The binder covers a patch of the bacterial PTS transporter subunit IIB where a largely hydrophobic helix lies beside a loop carrying an arginine. The starting design is a helical minibinder of 63 residues. All structures and outcomes here come from computation, not measurement.

Target sequence: MEGIIHIRIDDRLIHGQVATQWTNDLGATRIMAINDEVATNPTLKTVLRMAAPPNVSTSIITRETAVTNIKAGKYTGQKVLVVVKSPFDILYLIDQGLDIKTVNVGNMSARENTEHLRPTISVTPEEKEAFKELLDKGVEITTILVPSAPKSYLKDSLA

Starting binder sequence: QSIEERIQLIGVEQLVMAAYMYLKGEINEKQLKKIVKKLRKFYPEVFKKNPDAKEFMKQLKEQ

Predicted complex (target, then binder):
Amino acid sequence: MEGIIHIRIDDRLIHGQVATQWTNDLGATRIMAINDEVATNPTLKTVLRMAAPPNVSTSIITRETAVTNIKAGKYTGQKVLVVVKSPFDILYLIDQGLDIKTVNVGNMSARENTEHLRPTISVTPEEKEAFKELLDKGVEITTILVPSAPKSYLKDSLA
Amino acid sequence: QSIEERIQLIGVEQLVMAAYMYLKGEINEKQLKKIVKKLRKFYPEVFKKNPDAKEFMKQLKEQ
Repeated sequence: MEGIIHIRIDDRLIHGQVATQWTNDLGATRIMAINDEVATNPTLKTVLRMAAPPNVSTSIITRETAVTNIKAGKYTGQKVLVVVKSPFDILYLIDQGLDIKTVNVGNMSARENTEHLRPTISVTPEEKEAFKELLDKGVEITTILVPSAPKSYLKDSLA
Repeated sequence: QSIEERIQLIGVEQLVMAAYMYLKGEINEKQLKKIVKKLRKFYPEVFKKNPDAKEFMKQLKEQ
């Protein structure tokens, strides 16, 4: 996956100071938000673009478009931070043939029928099973909220 | 980042959250307009310098 330097799960996709810290630490030139609902709604796209740093390009695209563009090498020579809302999105991308080895989970808000795995990570039973499936596929799942945080792994919270 | 840039980022985040609440139906247009009026007062640079904030406000007026 030429140009993809980091893949993050964050239920707000691009937000505030956290997104800025990650783009600065990674030296990212592009944030790619992959979400079918946002990508197909011009107003939601405008709102999400507001949150991006001014010196970083944005792609707000569907899952299908992301697979097509990445496989075509469209981002070769770039430094792309990918953000998705859920582990289901990562499973989709892998199922479509993208070679994803590492994912970082930052934020998954508490919702109805969720359990806390970490202070900023709450999951439904279905999301928990999706994470287990990702681990079974050999995906390394880190739980690093901000770049300065100690490295930790989601598998240690699932036991 | 300067103090002014950090303040601008706070203002942008508040506008983004208010816009999401409106688009999700959690607040109505009247409630959104009250929030925007306050944000223009306390964070005027967001509306002057962020092209996507300008575009969102344009889209809201065209409803």

At the start, binder helix 1 lies across target T43, L44, V47 and M50 and reaches R12 in the target loop. Binder helix 4 and the loop before it meet target T43, T46, V47, R49 and M50. Each trial mutates the running best binder, initially the starting design.

## Trial 1: Y20W and N50W

Binder Y20 rests against target L44 and V47, while binder N50 hydrogen-bonds to the backbone of target M50. Due to Y20W and N50W, the predicted interaction is severely undermined, and neither is kept. The variant cannot be placed reliably on the target. One or both tryptophans may be too bulky to fit.

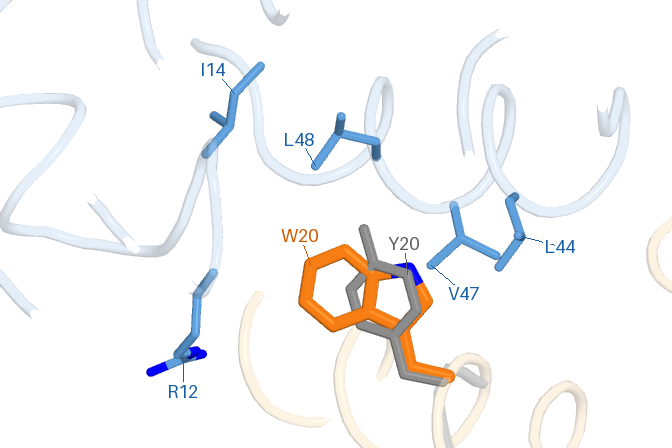
Y20W laid onto the earlier pose near target R12, I14, L44, V47 and L48, with the old side chain gray, the new one orange and target residues blue. In every panel, a dashed line is a polar contact in that particular model; the text counts only contacts that most of the models share.

## Trial 2: E29L and A53V

Binder E29, in helix 2, has no lasting target contact, and A53, in helix 4, touches target M50. Variant E29L/A53V is predicted to be a compromised binder and is dropped. L29 stays off the interface and V53 still meets target M50, but binder E13 loses its bonds to target R12 and G16, and Y20 leaves target L44. The larger valine may shift the binder.

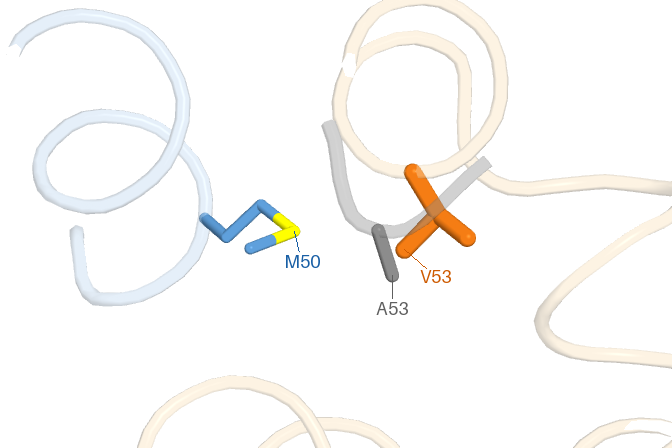
A53V beside target M50.

## Trial 3: V16S and N50S

Binder V16, in helix 1, lies against target V47 and M50, and N50 bonds to the target M50 backbone. Here's what the two serines do: they leave predicted affinity about the same, so the running best stands. S16 hydrogen-bonds to the target V47 backbone, while S50 only grazes target M50. Binder Y20 gains a hydrogen bond to target K85, but the salt bridge to target R12 and a hydrogen bond to target T46 disappear. Gains and losses may cancel.

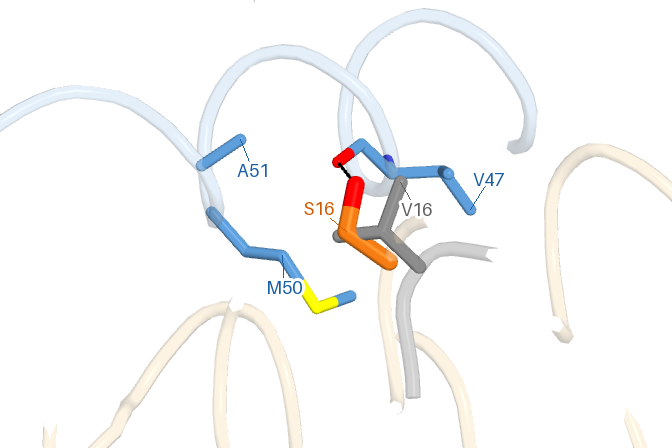
V16S with target V47, M50 and A51.

## Trial 4: L23S

Binder L23, in helix 1, leans on target T43. Due to L23S, the modelled interaction is reinforced, and this variant becomes the running best. S23 touches target L44 instead. Binder V12 gains target A51 and L15 gains target V47, while V16 leaves target M50 and Y20 leaves target V47. The smaller side chain probably lets helix 1 settle into a better position.

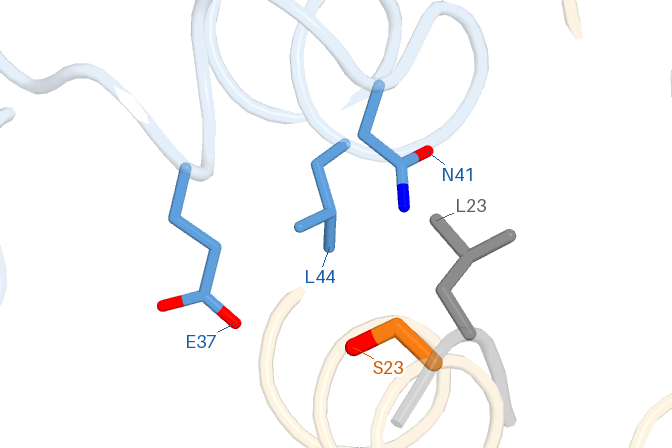
L23S near target E37, N41 and L44, with the old binder laid onto the new pose.

## Trial 5: Q1V and Q59S

The binder's N-terminal Q1 brushes target T20. Q59, in helix 4, touches target P42 and hydrogen-bonds to target T46. Variant Q1V/Q59S is predicted to be a badly compromised binder and is discarded. V1 rests on target T20, and S59 keeps target P42 but bonds to target T43 instead. Position 59 may need the length to reach target T46, though neither mutation is tested alone.

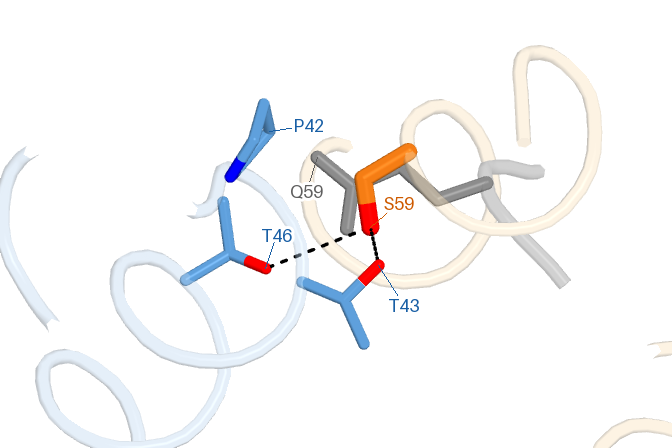
Q59S with target P42, T43 and T46.

## Trial 6: Q1M and S23L

Binder Q1 lightly touches target T20, and S23 sits against target L44. Here's what Q1M and S23L do: they sharply lower predicted affinity, and both are dropped. M1 meets target T20, and L23 spans target T43 and L44. Binder V12 and L15 lose the contacts they gained in trial 4, suggesting that leucine undoes that rearrangement.

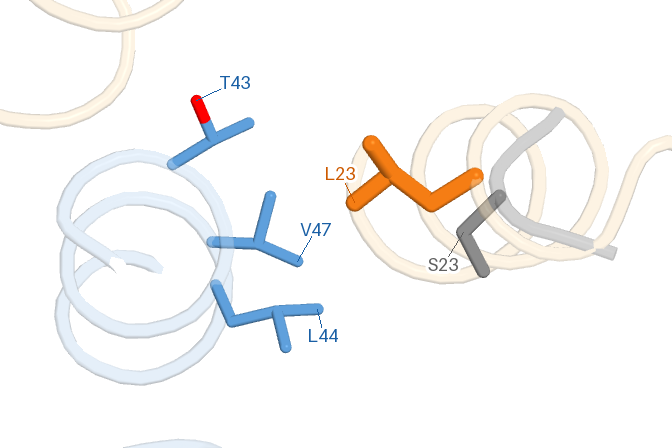
S23L near target T43, L44 and V47, with the old binder laid onto the new pose.

## Trial 7: S23T and D52P

Binder S23 contacts target L44, and D52, in the loop before helix 4, contacts target R49. Due to S23T and D52P, the predicted interaction is strongly undermined, so the running best stays. Both contacts survive, and binder P52 and F56 gain target M50, while Q59 loses target P42. These contacts do not explain so large a drop. Threonine's branch or proline's rigid backbone may fit poorly.

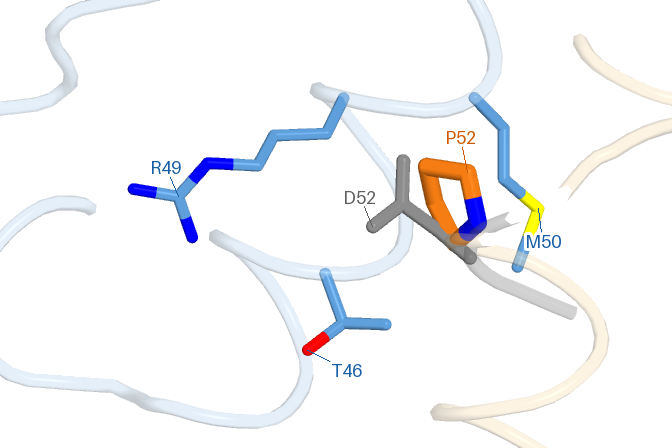
D52P with target T46, R49 and M50.

## Trial 8: N50R and D52H

In the same binder loop, N50 touches target M50 and bonds to its backbone, and D52 lies against target R49. Variant N50R/D52H is predicted to be an improved binder and becomes the running best. R50 hydrogen-bonds to the backbones of target M50 and A52, and H52 stays on target R49. Binder P51 gains target P54, and F56 gains target M50 as V12 loses it. Arginine's reach and multiple donors plausibly suit backbone carbonyls, but the histidine may also contribute.

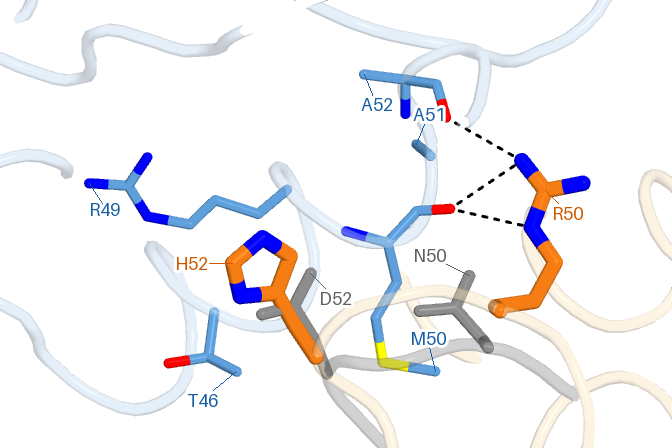
N50R and D52H with target T46, R49, M50, A51 and A52.

## Trial 9: V12S

Binder V12, in helix 1, nestles against target A51. Here's what V12S does to this binder: it greatly lowers predicted affinity, so valine stays. S12 hardly reaches target A51, and no other contact changes. A small polar side chain probably cannot replace valine's hydrophobic cover of the alanine methyl.

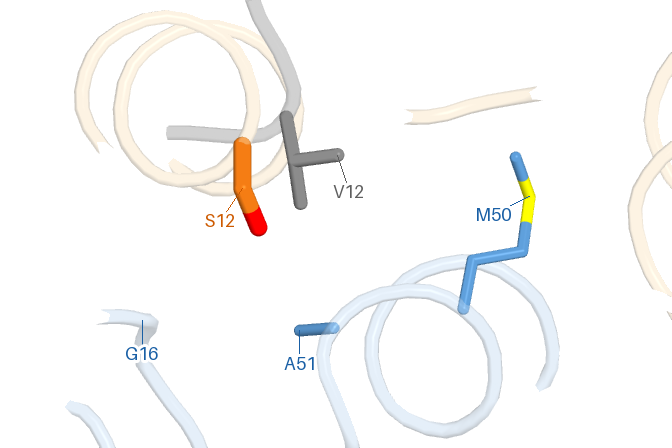
V12S with target G16, M50 and A51.

## Trial 10: V12S and E13Q

Binder V12 touches target A51, and its neighbor E13 forms a salt bridge with target R12. Due to V12S and E13Q, the computed interaction is severely undermined, and neither is kept. S12 still contacts target A51, while neutral Q13 gives up the salt bridge and rests on target G16. V12S alone already does comparable harm, so the cost of E13Q is unclear.

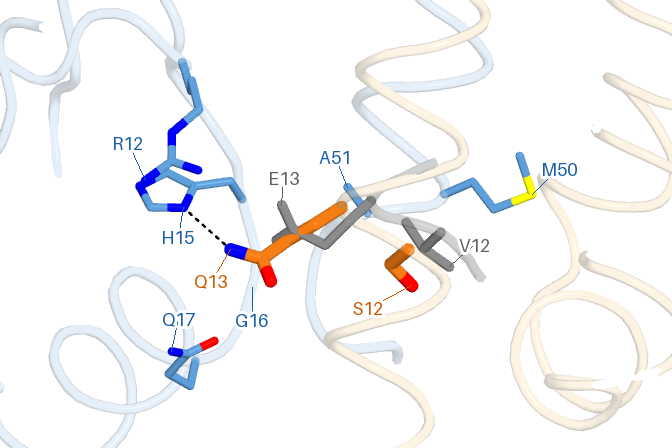
E13Q and V12S with target R12, H15, G16, Q17, M50 and A51.

## Trial 11: E13K and Y20A

Binder E13 pairs with target R12, and Y20 now lies against target L44 and K85. Variant E13K/Y20A is predicted to be a heavily compromised binder and is discarded. No dependable bound arrangement emerges. Lysine may repel target R12, and alanine removes a broad aromatic surface, so either could be responsible.

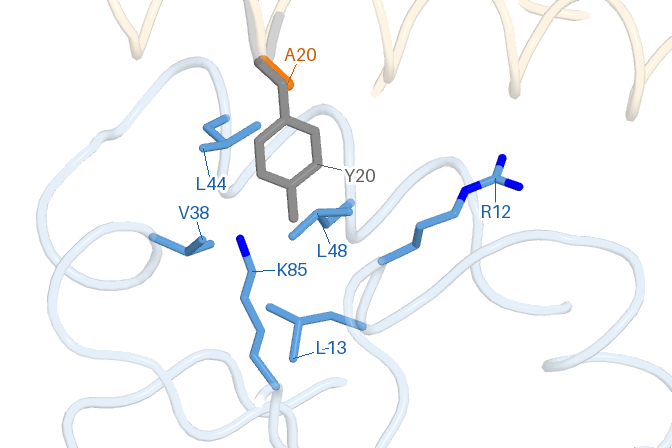
Y20A laid onto the earlier pose near target R12, L13, V38, L44, L48 and K85.

## Trial 12: M17E and Q59M

Binder M17, in helix 1, has no consistent target partner, and Q59 hydrogen-bonds to target T46. Here's what M17E and Q59M do: they raise predicted affinity, and both enter the running best. E17 forms a salt bridge with target R12, the role E13 previously held. M59 lies across target P42 and T46, where its flexible nonpolar chain likely suits the proline ring and threonine methyl. Their contributions cannot be separated.

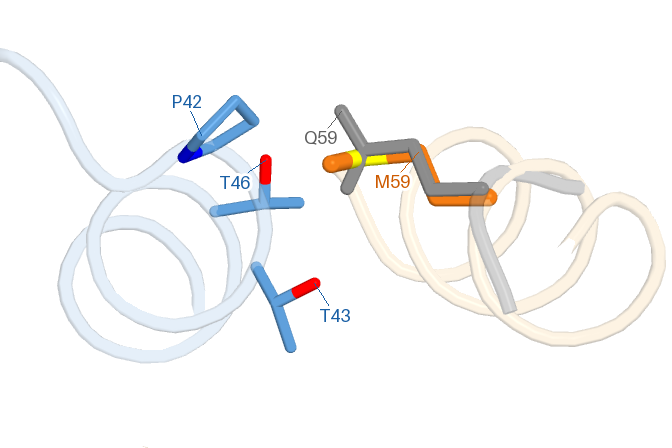
Q59M with target P42, T43 and T46.

## Trial 13: V12S and A53V

Binder V12 contacts target A51, and A53 contacts target M50. Due to V12S and A53V, the predicted interaction is greatly undermined, and both are dropped. S12 has no stable contact, while V53 keeps target M50. Binder L15 and V16 both leave target V47, with V16 moving to target M50 and A51. Lost hydrophobic cover and a shifted helix may both matter.

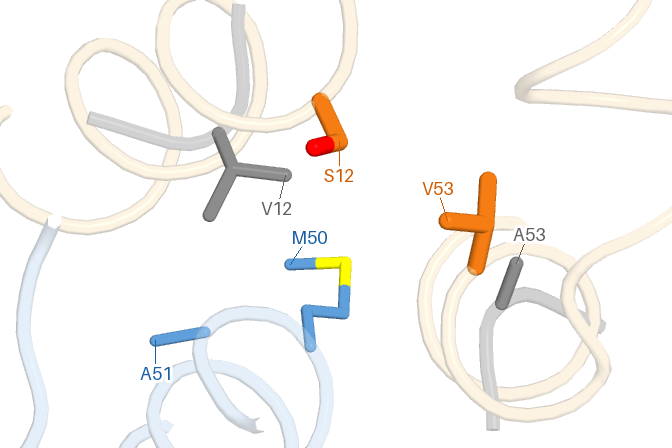
A53V and V12S with target M50 and A51.

## Trial 14: V12S and E13Q

This pair returns with E17 in place. Binder V12 still rests on target A51, but E13 only skims target H15, G16 and Q17. Variant V12S/E13Q is predicted to be a severely compromised binder and is not kept. Both new side chains make only glancing contact, and binder P51 loses target P54. Since E13 has no salt bridge to lose here, V12S is the likelier cause.

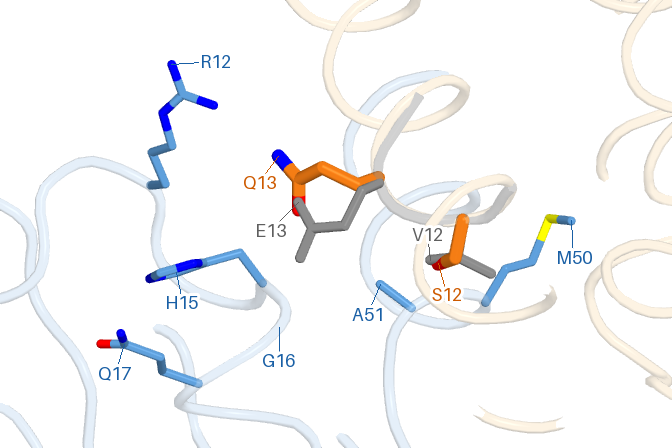
E13Q and V12S near target R12, H15, G16, Q17, M50 and A51.

## Trial 15: A53V

Binder A53 sets its small side chain against target M50. Here's what A53V alone does: it steeply lowers predicted affinity, so alanine stays. V53 still touches target M50, but binder V12 loses target A51, and L15 and V16 lose target V47. Valine's two extra carbons seem to act as a wedge, displacing helix 1 from its preferred contacts.

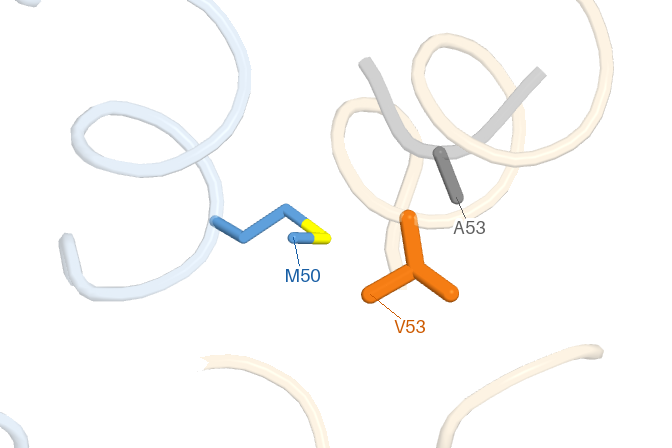
A53V against target M50.

## Trial 16: Q1M and A53V

Binder Q1 now grazes target Q17, and A53 sits on target M50. Due to Q1M and A53V, the modelled interaction is badly undermined, and the running best stands. M1 only brushes target T20 and Q21, and V53 keeps target M50. Helix 1 loses the same contacts as in trial 15, which points to A53V as the main cause.

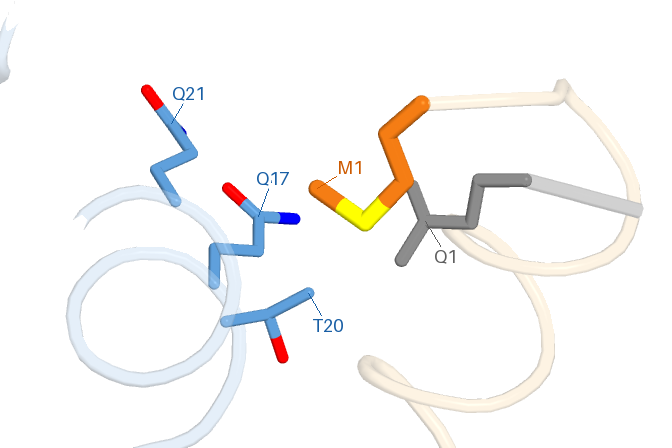
Q1M with target Q17, T20 and Q21.

## Trial 17: S23L and E55Q

Binder S23 is just within reach of target N41 and L44, and E55, in helix 4, lies against target T46. Variant S23L/E55Q is predicted to be a greatly compromised binder and is dropped. Q55 keeps target T46, and L23 presses on target T43 and L44. Binder L15 again loses target V47, and Q63 loses its hydrogen bond to target T43. The resemblance to trial 6 suggests that bulk at position 23 is the problem, though E55Q is not tested alone.

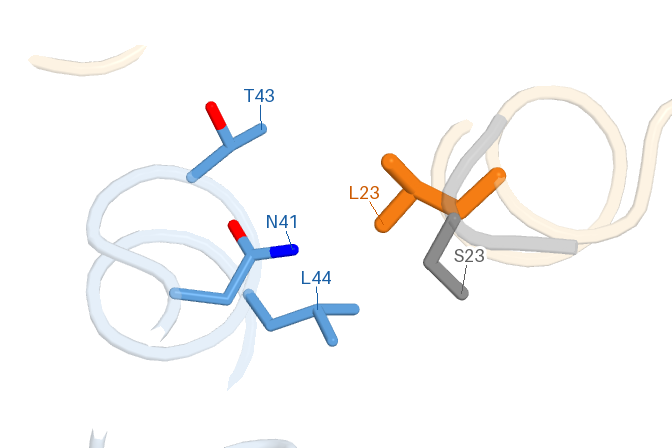
S23L with target N41, T43 and L44.

## What the predictions favor

The overall best is the design from trial 12, carrying M17E, L23S, N50R, D52H and Q59M. It is predicted to bind far better than the start, with a confidently modelled interface.

Final binder sequence: QSIEERIQLIGVEQLVEAAYMYSKGEINEKQLKKIVKKLRKFYPEVFKKRPHAKEFMKMLKEQ

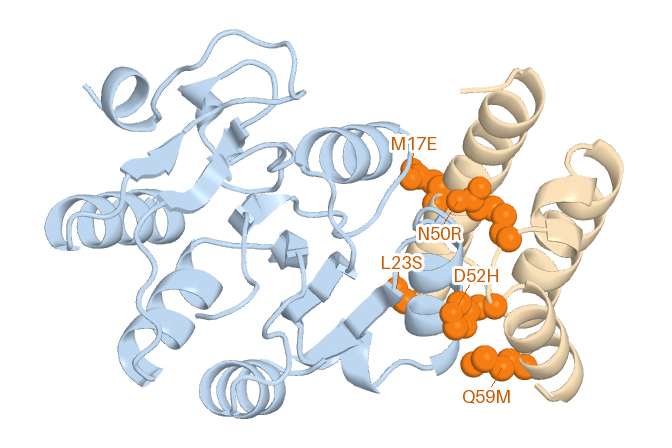
The final complex, with the target pale blue, the binder pale orange and side chains that differ from the start as orange spheres.

The predictions favor a closely fitted hydrophobic face over target V47, M50 and A51, supplied by binder V12, L15, V16, A19, A53 and F56. Single mutations give the clearest preferences: valine over serine at binder position 12, alanine over valine at 53, and serine over leucine at 23. Position 16 tolerates serine, at least alongside N50S.

Around that face, they favor an acidic residue within reach of target R12 (binder E17), a long hydrogen-bond donor for the target M50 and A52 backbones (binder R50, accompanied by H52), and a long nonpolar side chain over target P42 and T46 (binder M59). They also support keeping binder Y20 against target R12 and L44. These preferences rest on paired mutations and are less certain.

The main things to avoid are extra bulk at binder positions 23 and 53 and loss of the hydrophobic side chain at 12. Variants containing tryptophan at 20 and 50, lysine at 13 with alanine at 20, proline at 52 or serine at 59 also fare poorly in the predictions. On this surface, a larger side chain can keep or add local contacts while disturbing the fit elsewhere.